# Nanobody variants against a CARD domain-containing protein

The starting design is a 120-residue nanobody that sits across the helices and C-terminal tail of its target, a CARD domain-containing protein from Boreoeutheria.

Target sequence: MADKILKDRRRLFVSSVSPGTLSSLLDELLDKKVLNQEEMERVRCENATTMDKARALIDSIIRKGPQACQILIAFICAEDSFLAEKLELSGPPSGSQLNTDSEAAPLPAPGGGHHGRHSGQL

Starting design: QVQLVESGGGVVQPGRSLRLSCAASGFTLDDYASGWYRQAPGKQRELVASISAKSRNTNYADSVKGRFTISRDNSKNTMYLQMNSLKPEDTAVYYCATSVLRGLLGERFWGQGTQVTVSS

All structures and changes in binding described here are computed predictions, and none has been checked by experiment. Residues are numbered sequentially along each chain, not by an antibody scheme.

Binder residues L47, S50, N59 and A61 gather around target F82, while R56 in CDR2 forms salt bridges with target E28 and E79. In CDR3, L104 and L105 cover a hydrophobic patch made of target M1, I5 and L89. Framework residues R45 and W110 rest against target P93.

## Trial 1: S50G

S50G removes the CDR2 side chain that lies against target F82. Predicted affinity is essentially unchanged, so the starting sequence remains the working design. Glycine only grazes the ring, and in the shifted pose binder N59 gains a hydrogen bond to target D80 while binder R102 loses one to target S102. The serine hydroxyl appears dispensable.

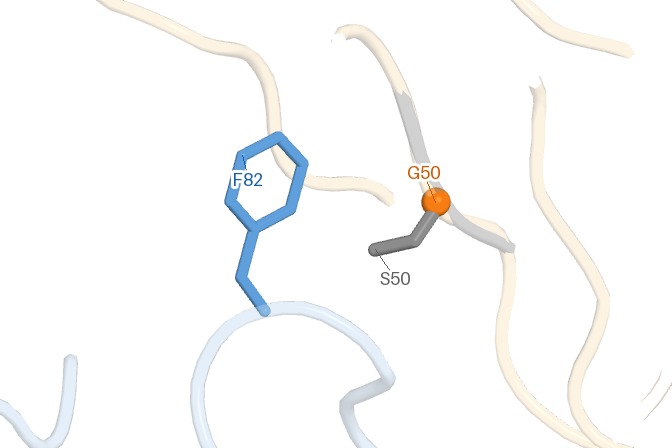
S50G beside target F82, with the old binder laid onto the new pose, the old side chain in gray, the new residue in orange and the target in blue. The close-ups each come from a single predicted structure, whose polar contacts are dashed; the discussion ignores those that don't recur across predictions.

## Trial 2: K54A+S99Y

K54 in CDR2 has no stable target contact, and S99 in CDR3 only brushes target L107. Changing them to alanine and tyrosine is expected neither to help nor to hurt, and the pair is not kept. Binder A54 still has no partner, but Y99 meets target S90. The pose moves, bringing binder V2 and F27 against target L107 and breaking the bond from binder R102 to target S102, so gains and losses may cancel.

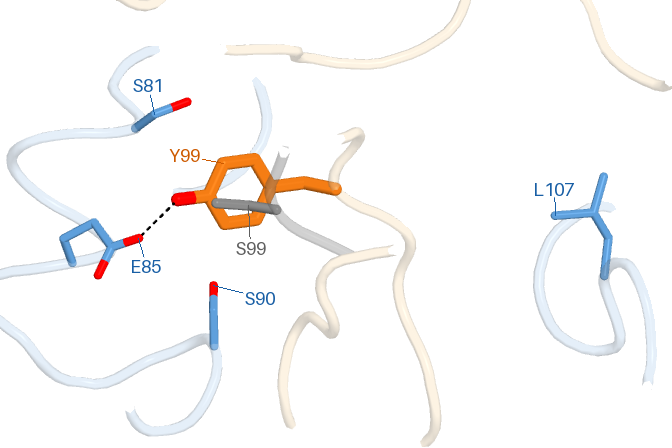
S99Y with target S81, E85, S90 and L107.

## Trial 3: S50L

S50L puts a larger, hydrophobic side chain where serine contacts target F82. Predicted affinity falls sharply, and serine stays. The variant cannot be placed reliably on the target. Leucine often suits an aromatic neighbor, but the binder residues already surrounding this ring probably leave it too little room.

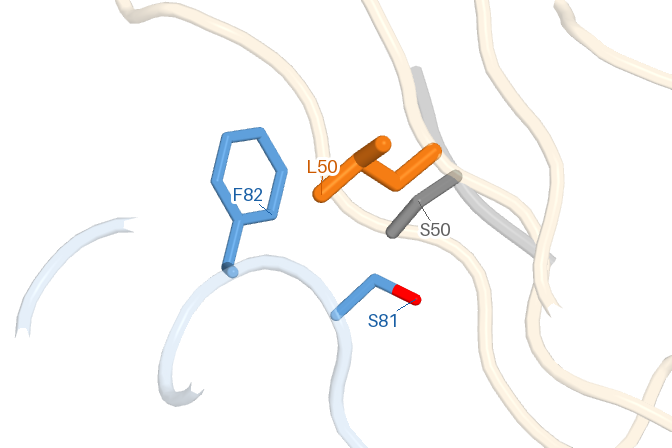
S50L with target S81 and F82.

## Trial 4: L101M

L101 in CDR3 faces the tail, touching target L107 and making a backbone hydrogen bond with target A105. Methionine here is expected to help, and L101M enters the working design. The pose shifts, and M101 lies against target A74 and C77 on a helix. Binder R102 also trades its hydrogen bond to target S102 for one to the backbone of target E103. A flexible, unbranched side chain may fit these small helical residues better than leucine can.

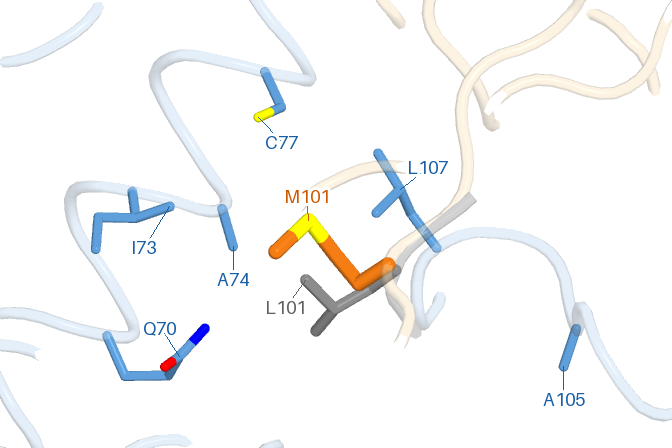
L101M with target A74, C77, A105 and L107.

## Trial 5: N57Y

In the working design, N57 of CDR2 hydrogen-bonds to target S24 and E79. With tyrosine in its place, predicted affinity falls, and the mutation is dropped. The ring contacts the same residues without the hydrogen bonds. Its bulk is probably a poor match for this polar site.

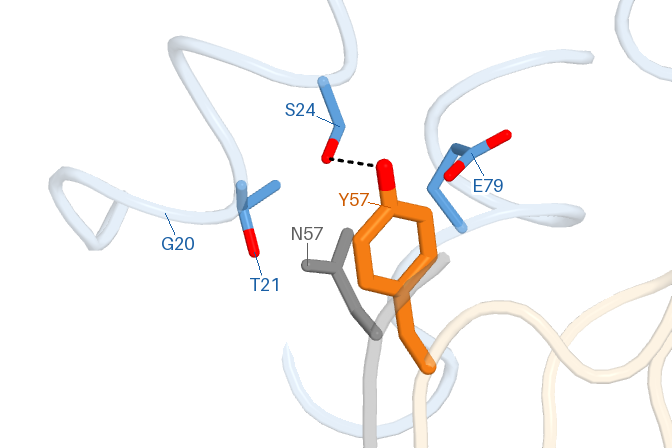
N57Y with target G20, T21, S24 and E79.

## Trial 6: L105D

L105D replaces the CDR3 leucine that rests on target L89 with an acidic residue. The mutation is expected to hurt severely and is not carried forward. No dependable binding arrangement emerges. The likely cause is the loss of a hydrophobic contact, together with the cost of burying a charge against a nonpolar surface.

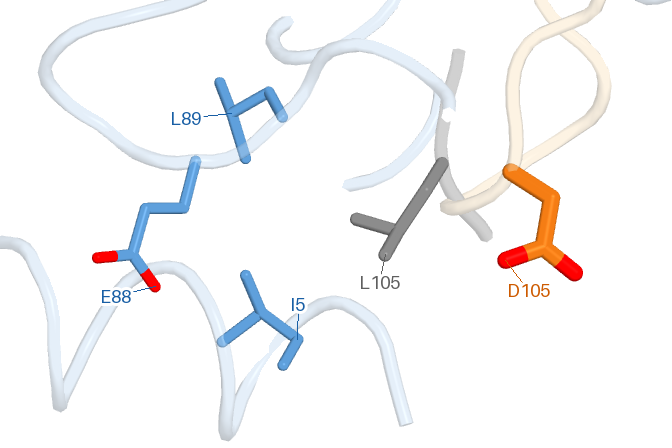
L105D with target I5, E88 and L89.

## Trial 7: V100W

V100W enlarges a CDR3 residue that only skims target A105 and L107. Predicted affinity holds about level, and valine is retained. Tryptophan lies against target P106 and L107, and binder Y32 gains contact with target P108. This part of the tail is probably flexible, which could explain why covering more of it brings little.

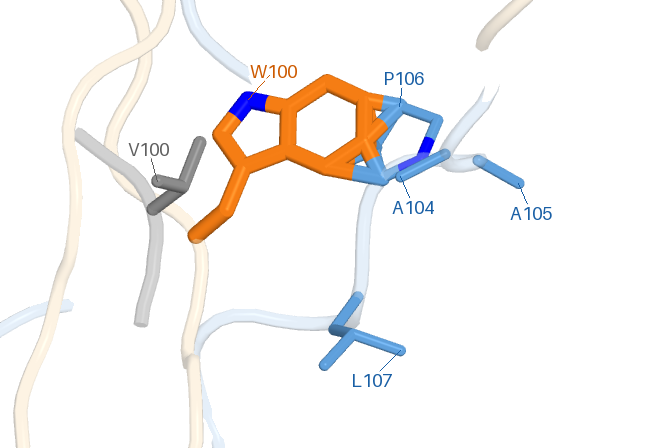
V100W with target A104, A105, P106 and L107.

## Trial 8: S99A+M101A

Alanine replaces both binder S99, which lightly touches target S81, and binder M101, which covers target A74 and C77. Predicted affinity falls steeply, leaving the working design as it was. In the shifted pose, A99 only grazes target C77 and S81, and A101 contacts target A74 and G112. Binder N57 also loses its hydrogen bond to target E79. Removing methionine from the helix is a plausible cause, although the trial does not separate the mutations.

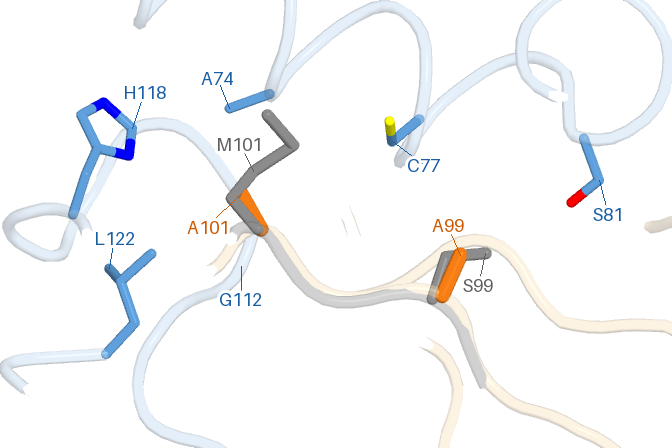
S99A+M101A with target A74, C77, S81 and G112, the old binder laid onto the new pose.

## Trial 9: S50W+G106T

Binder S50 adjoins target F82, and binder G106 makes backbone hydrogen bonds with target L89 and G91. Substituting tryptophan and threonine is expected to hurt greatly, and neither is kept. The modelled complex is too uncertain for its contacts to be read. Tryptophan may crowd target F82, as inferred for leucine, and threonine may distort the backbone pairing. Either or both could be responsible.

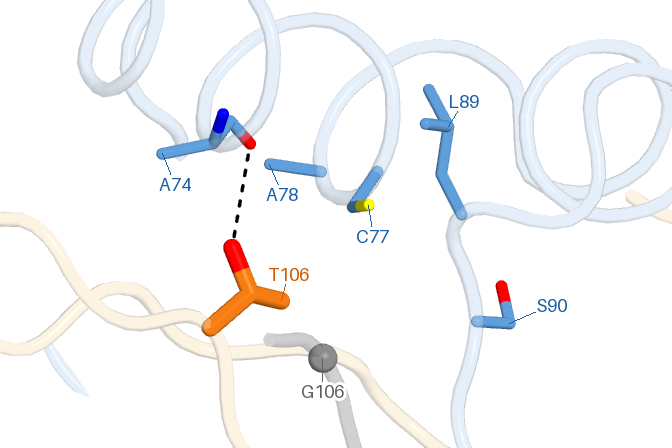
G106T with target A74, C77, A78, L89 and S90.

## Trial 10: S99L

S99L places leucine at the CDR3 position where serine makes only glancing contact with target S81. Predicted affinity rises markedly, and the mutation joins the working design. Leucine reaches target C77 and S90. As the pose adjusts, binder Y37 and R108 meet target P93, and binder V100 meets target P108. Leucine seems to fill a space between the helix and the following loop, one for which serine is too small and the tyrosine of trial 2 may have the wrong shape.

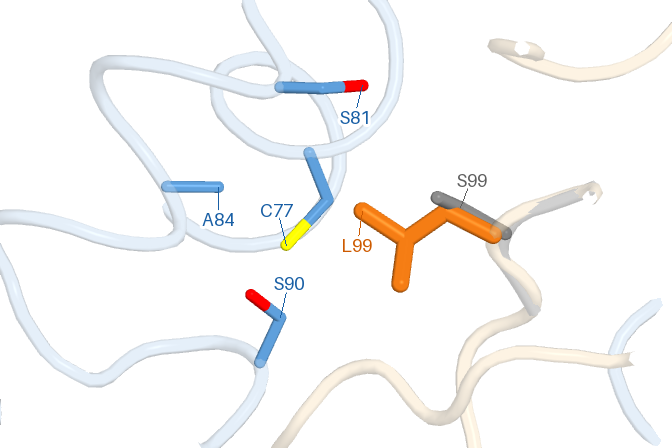
S99L with target C77, S81, A84 and S90, the old binder laid onto the new pose.

## Trial 11: F109Y

F109Y adds a hydroxyl to the CDR3 ring that now leans on target L107. No clear change in affinity is predicted, so phenylalanine stays. Tyrosine keeps that contact, and a shift in pose brings binder W110 against target S96. The ring common to both residues presumably provides what this contact needs.

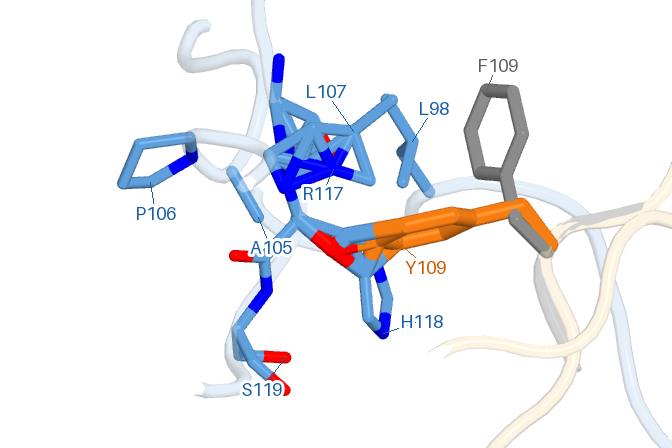
F109Y with target L98, A105, P106 and L107, the old binder laid onto the new pose.

## Trial 12: A33G+R108H

A33 in CDR1 contacts target A78. R108 in CDR3 touches target P93, forms a salt bridge with target E85, and hydrogen-bonds to target S90 and the backbone of G91 and P92. Changing them to glycine and histidine is expected to help, and both mutations pass into the working design.

G33 only skims target C77, A78 and S81, while H108 retains just the contact with target P93. Binder L99 gains target S81 and binder Y32 gains target A109, but binder Y37 and L47 lose target E85. With so much polar bonding lost, the contacts do not readily explain the gain, and neither mutation can be credited alone.

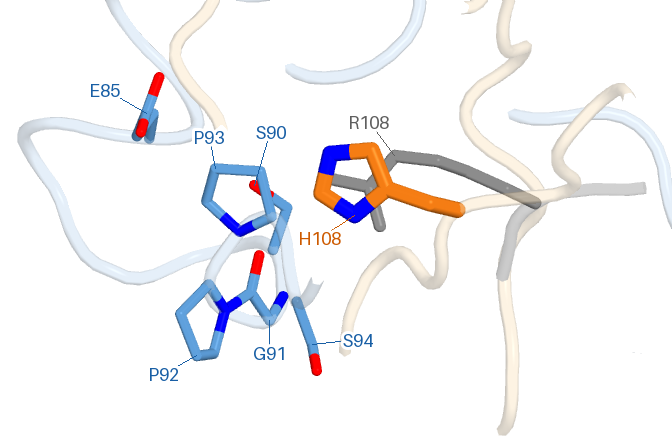
R108H with target E85, S90, G91, P92 and P93.

## Trial 13: M101F+G106L

Phenylalanine replaces binder M101 over target A74 and C77, and leucine replaces binder G106, whose backbone pairs with target L89 and G91. A large fall in affinity is predicted, and the pair is set aside. The variant finds no well-defined position on the target. A rigid ring may fit the helix poorly, or a side chain at binder position 106 may obstruct the loop's close approach.

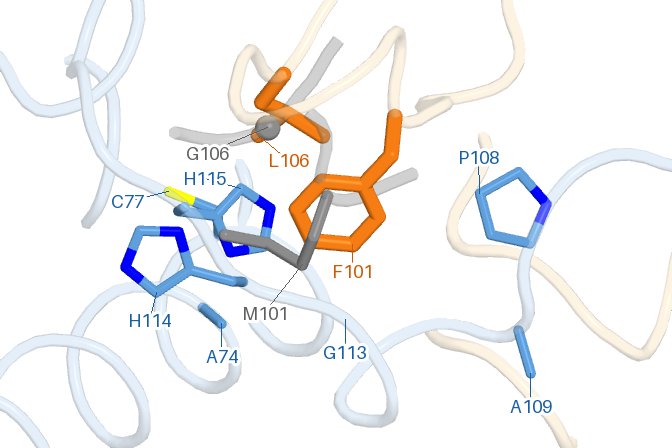
M101F+G106L with target A74, C77, P108 and A109.

## Trial 14: L99S

L99S restores serine where the binder's leucine spans target C77, S81 and S90. The reversal is expected to hurt substantially, so leucine remains. In an altered pose, serine instead makes a backbone hydrogen bond with target G111. Binder Y32 and N57 lose their hydrogen bonds to target P108 and S24, respectively. Together with trial 10, this suggests that leucine anchors CDR3 against the helix.

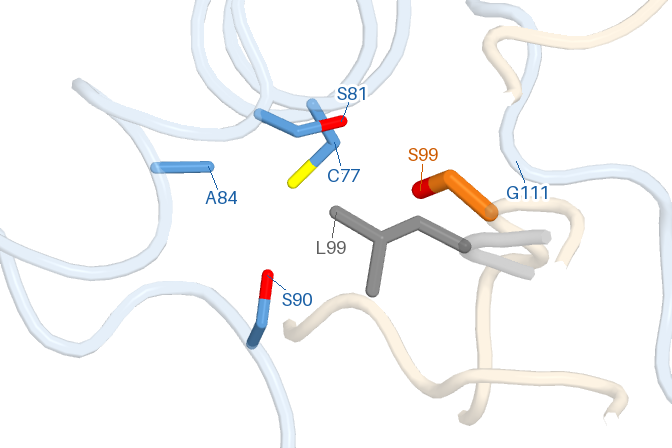
L99S with target C77, S81, A84, S90 and G111.

## Trial 15: G33K

G33K introduces a long, charged side chain where CDR1 just brushes target C77, A78 and S81. Predicted affinity falls far below that of the working design, which keeps glycine. No trustworthy pose is obtained. Although target E79 and D80 offer negative charge nearby, lysine probably cannot fit so close to the helix.

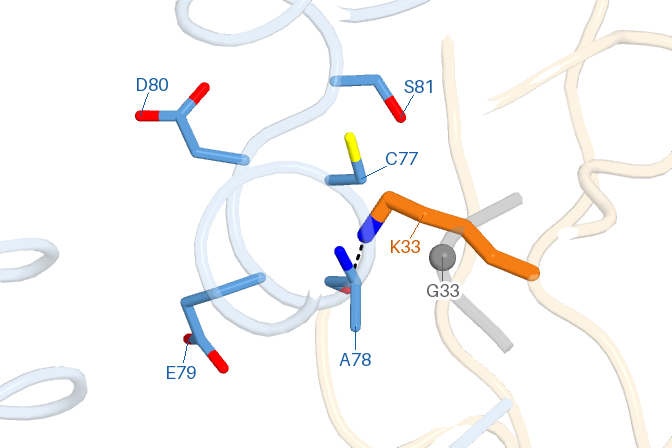
G33K with target C77, A78, E79, D80 and S81.

## Trial 16: N57S

N57S shortens the CDR2 side chain that now hydrogen-bonds to target S24. Predicted affinity scarcely moves, and asparagine is retained. Serine bonds to target E79 instead, apparently an even exchange of polar partners.

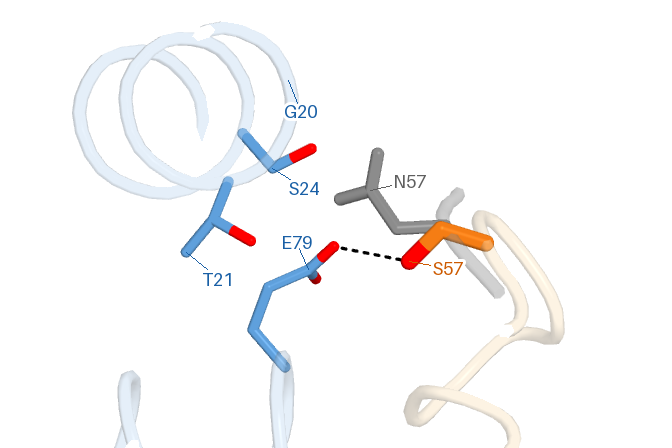
N57S with target G20, T21, S24 and E79.

## Trial 17: N57V

N57V swaps the same asparagine, with its bond to target S24, for a small nonpolar residue. The mutation is expected to be roughly neutral and is not adopted. Valine makes only faint contact with target G20, T21, S24 and E79, and binder Y32 loses target A109 and P110. Hydrogen bonding at binder position 57 thus seems optional, which points to size as the difficulty with tyrosine.

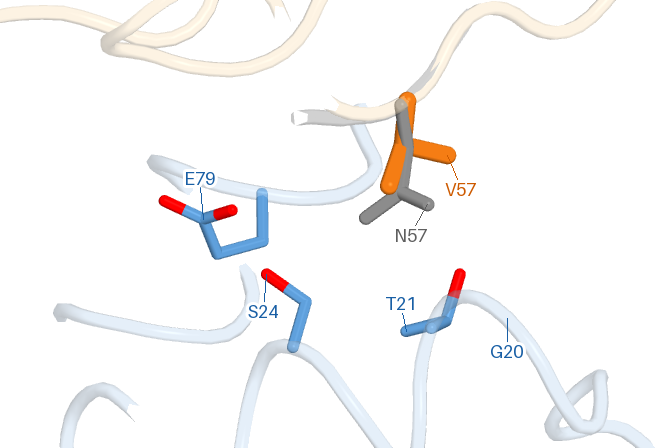
N57V with target G20, T21, S24 and E79.

## Final design: A33G+S99L+L101M+R108H

The best design in the series is the working design from trial 12. Its predicted affinity is far above that of the start, and its interface is modelled with confidence.

Final design: QVQLVESGGGVVQPGRSLRLSCAASGFTLDDYGSGWYRQAPGKQRELVASISAKSRNTNYADSVKGRFTISRDNSKNTMYLQMNSLKPEDTAVYYCATLVMRGLLGEHFWGQGTQVTVSS

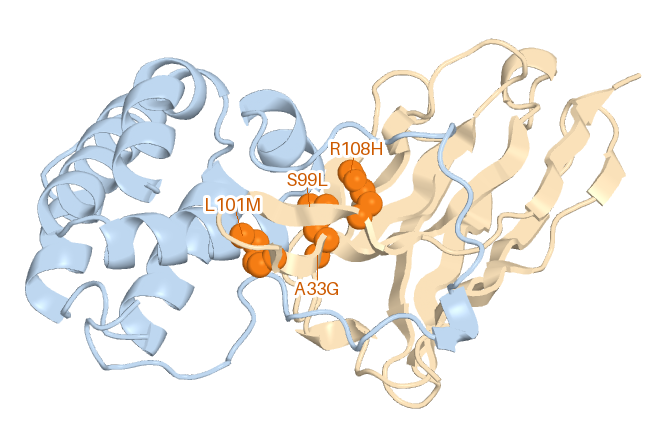
The whole final complex, with the target in pale blue, the binder in pale orange and the side chains that differ from the start as orange spheres.

## What the target wants from a binder

The predictions favor medium-sized hydrophobic side chains in CDR3. The best-supported choice is leucine at binder position 99, against target C77, S81 and S90, followed by methionine at 101, against target A74 and C77. Binder L104 and L105 cover the patch around target I5 and L89, where aspartate at 105 is strongly disfavored. Glycine is the safest choice at binder position 106, which pairs with the target backbone, although its replacements are tested only alongside other mutations.

In CDR1 and CDR2, the predictions favor small residues at the close approaches: serine or glycine at binder position 50, beside target F82, and asparagine, serine or valine at binder position 57. Glycine at 33 and histidine at 108 are favored as a pair. Leucine at 50, tyrosine at 57 and lysine at 33 are all expected to weaken binding and are best avoided, while enlarging binder residues 100 or 109 against the target's tail brings no predicted benefit.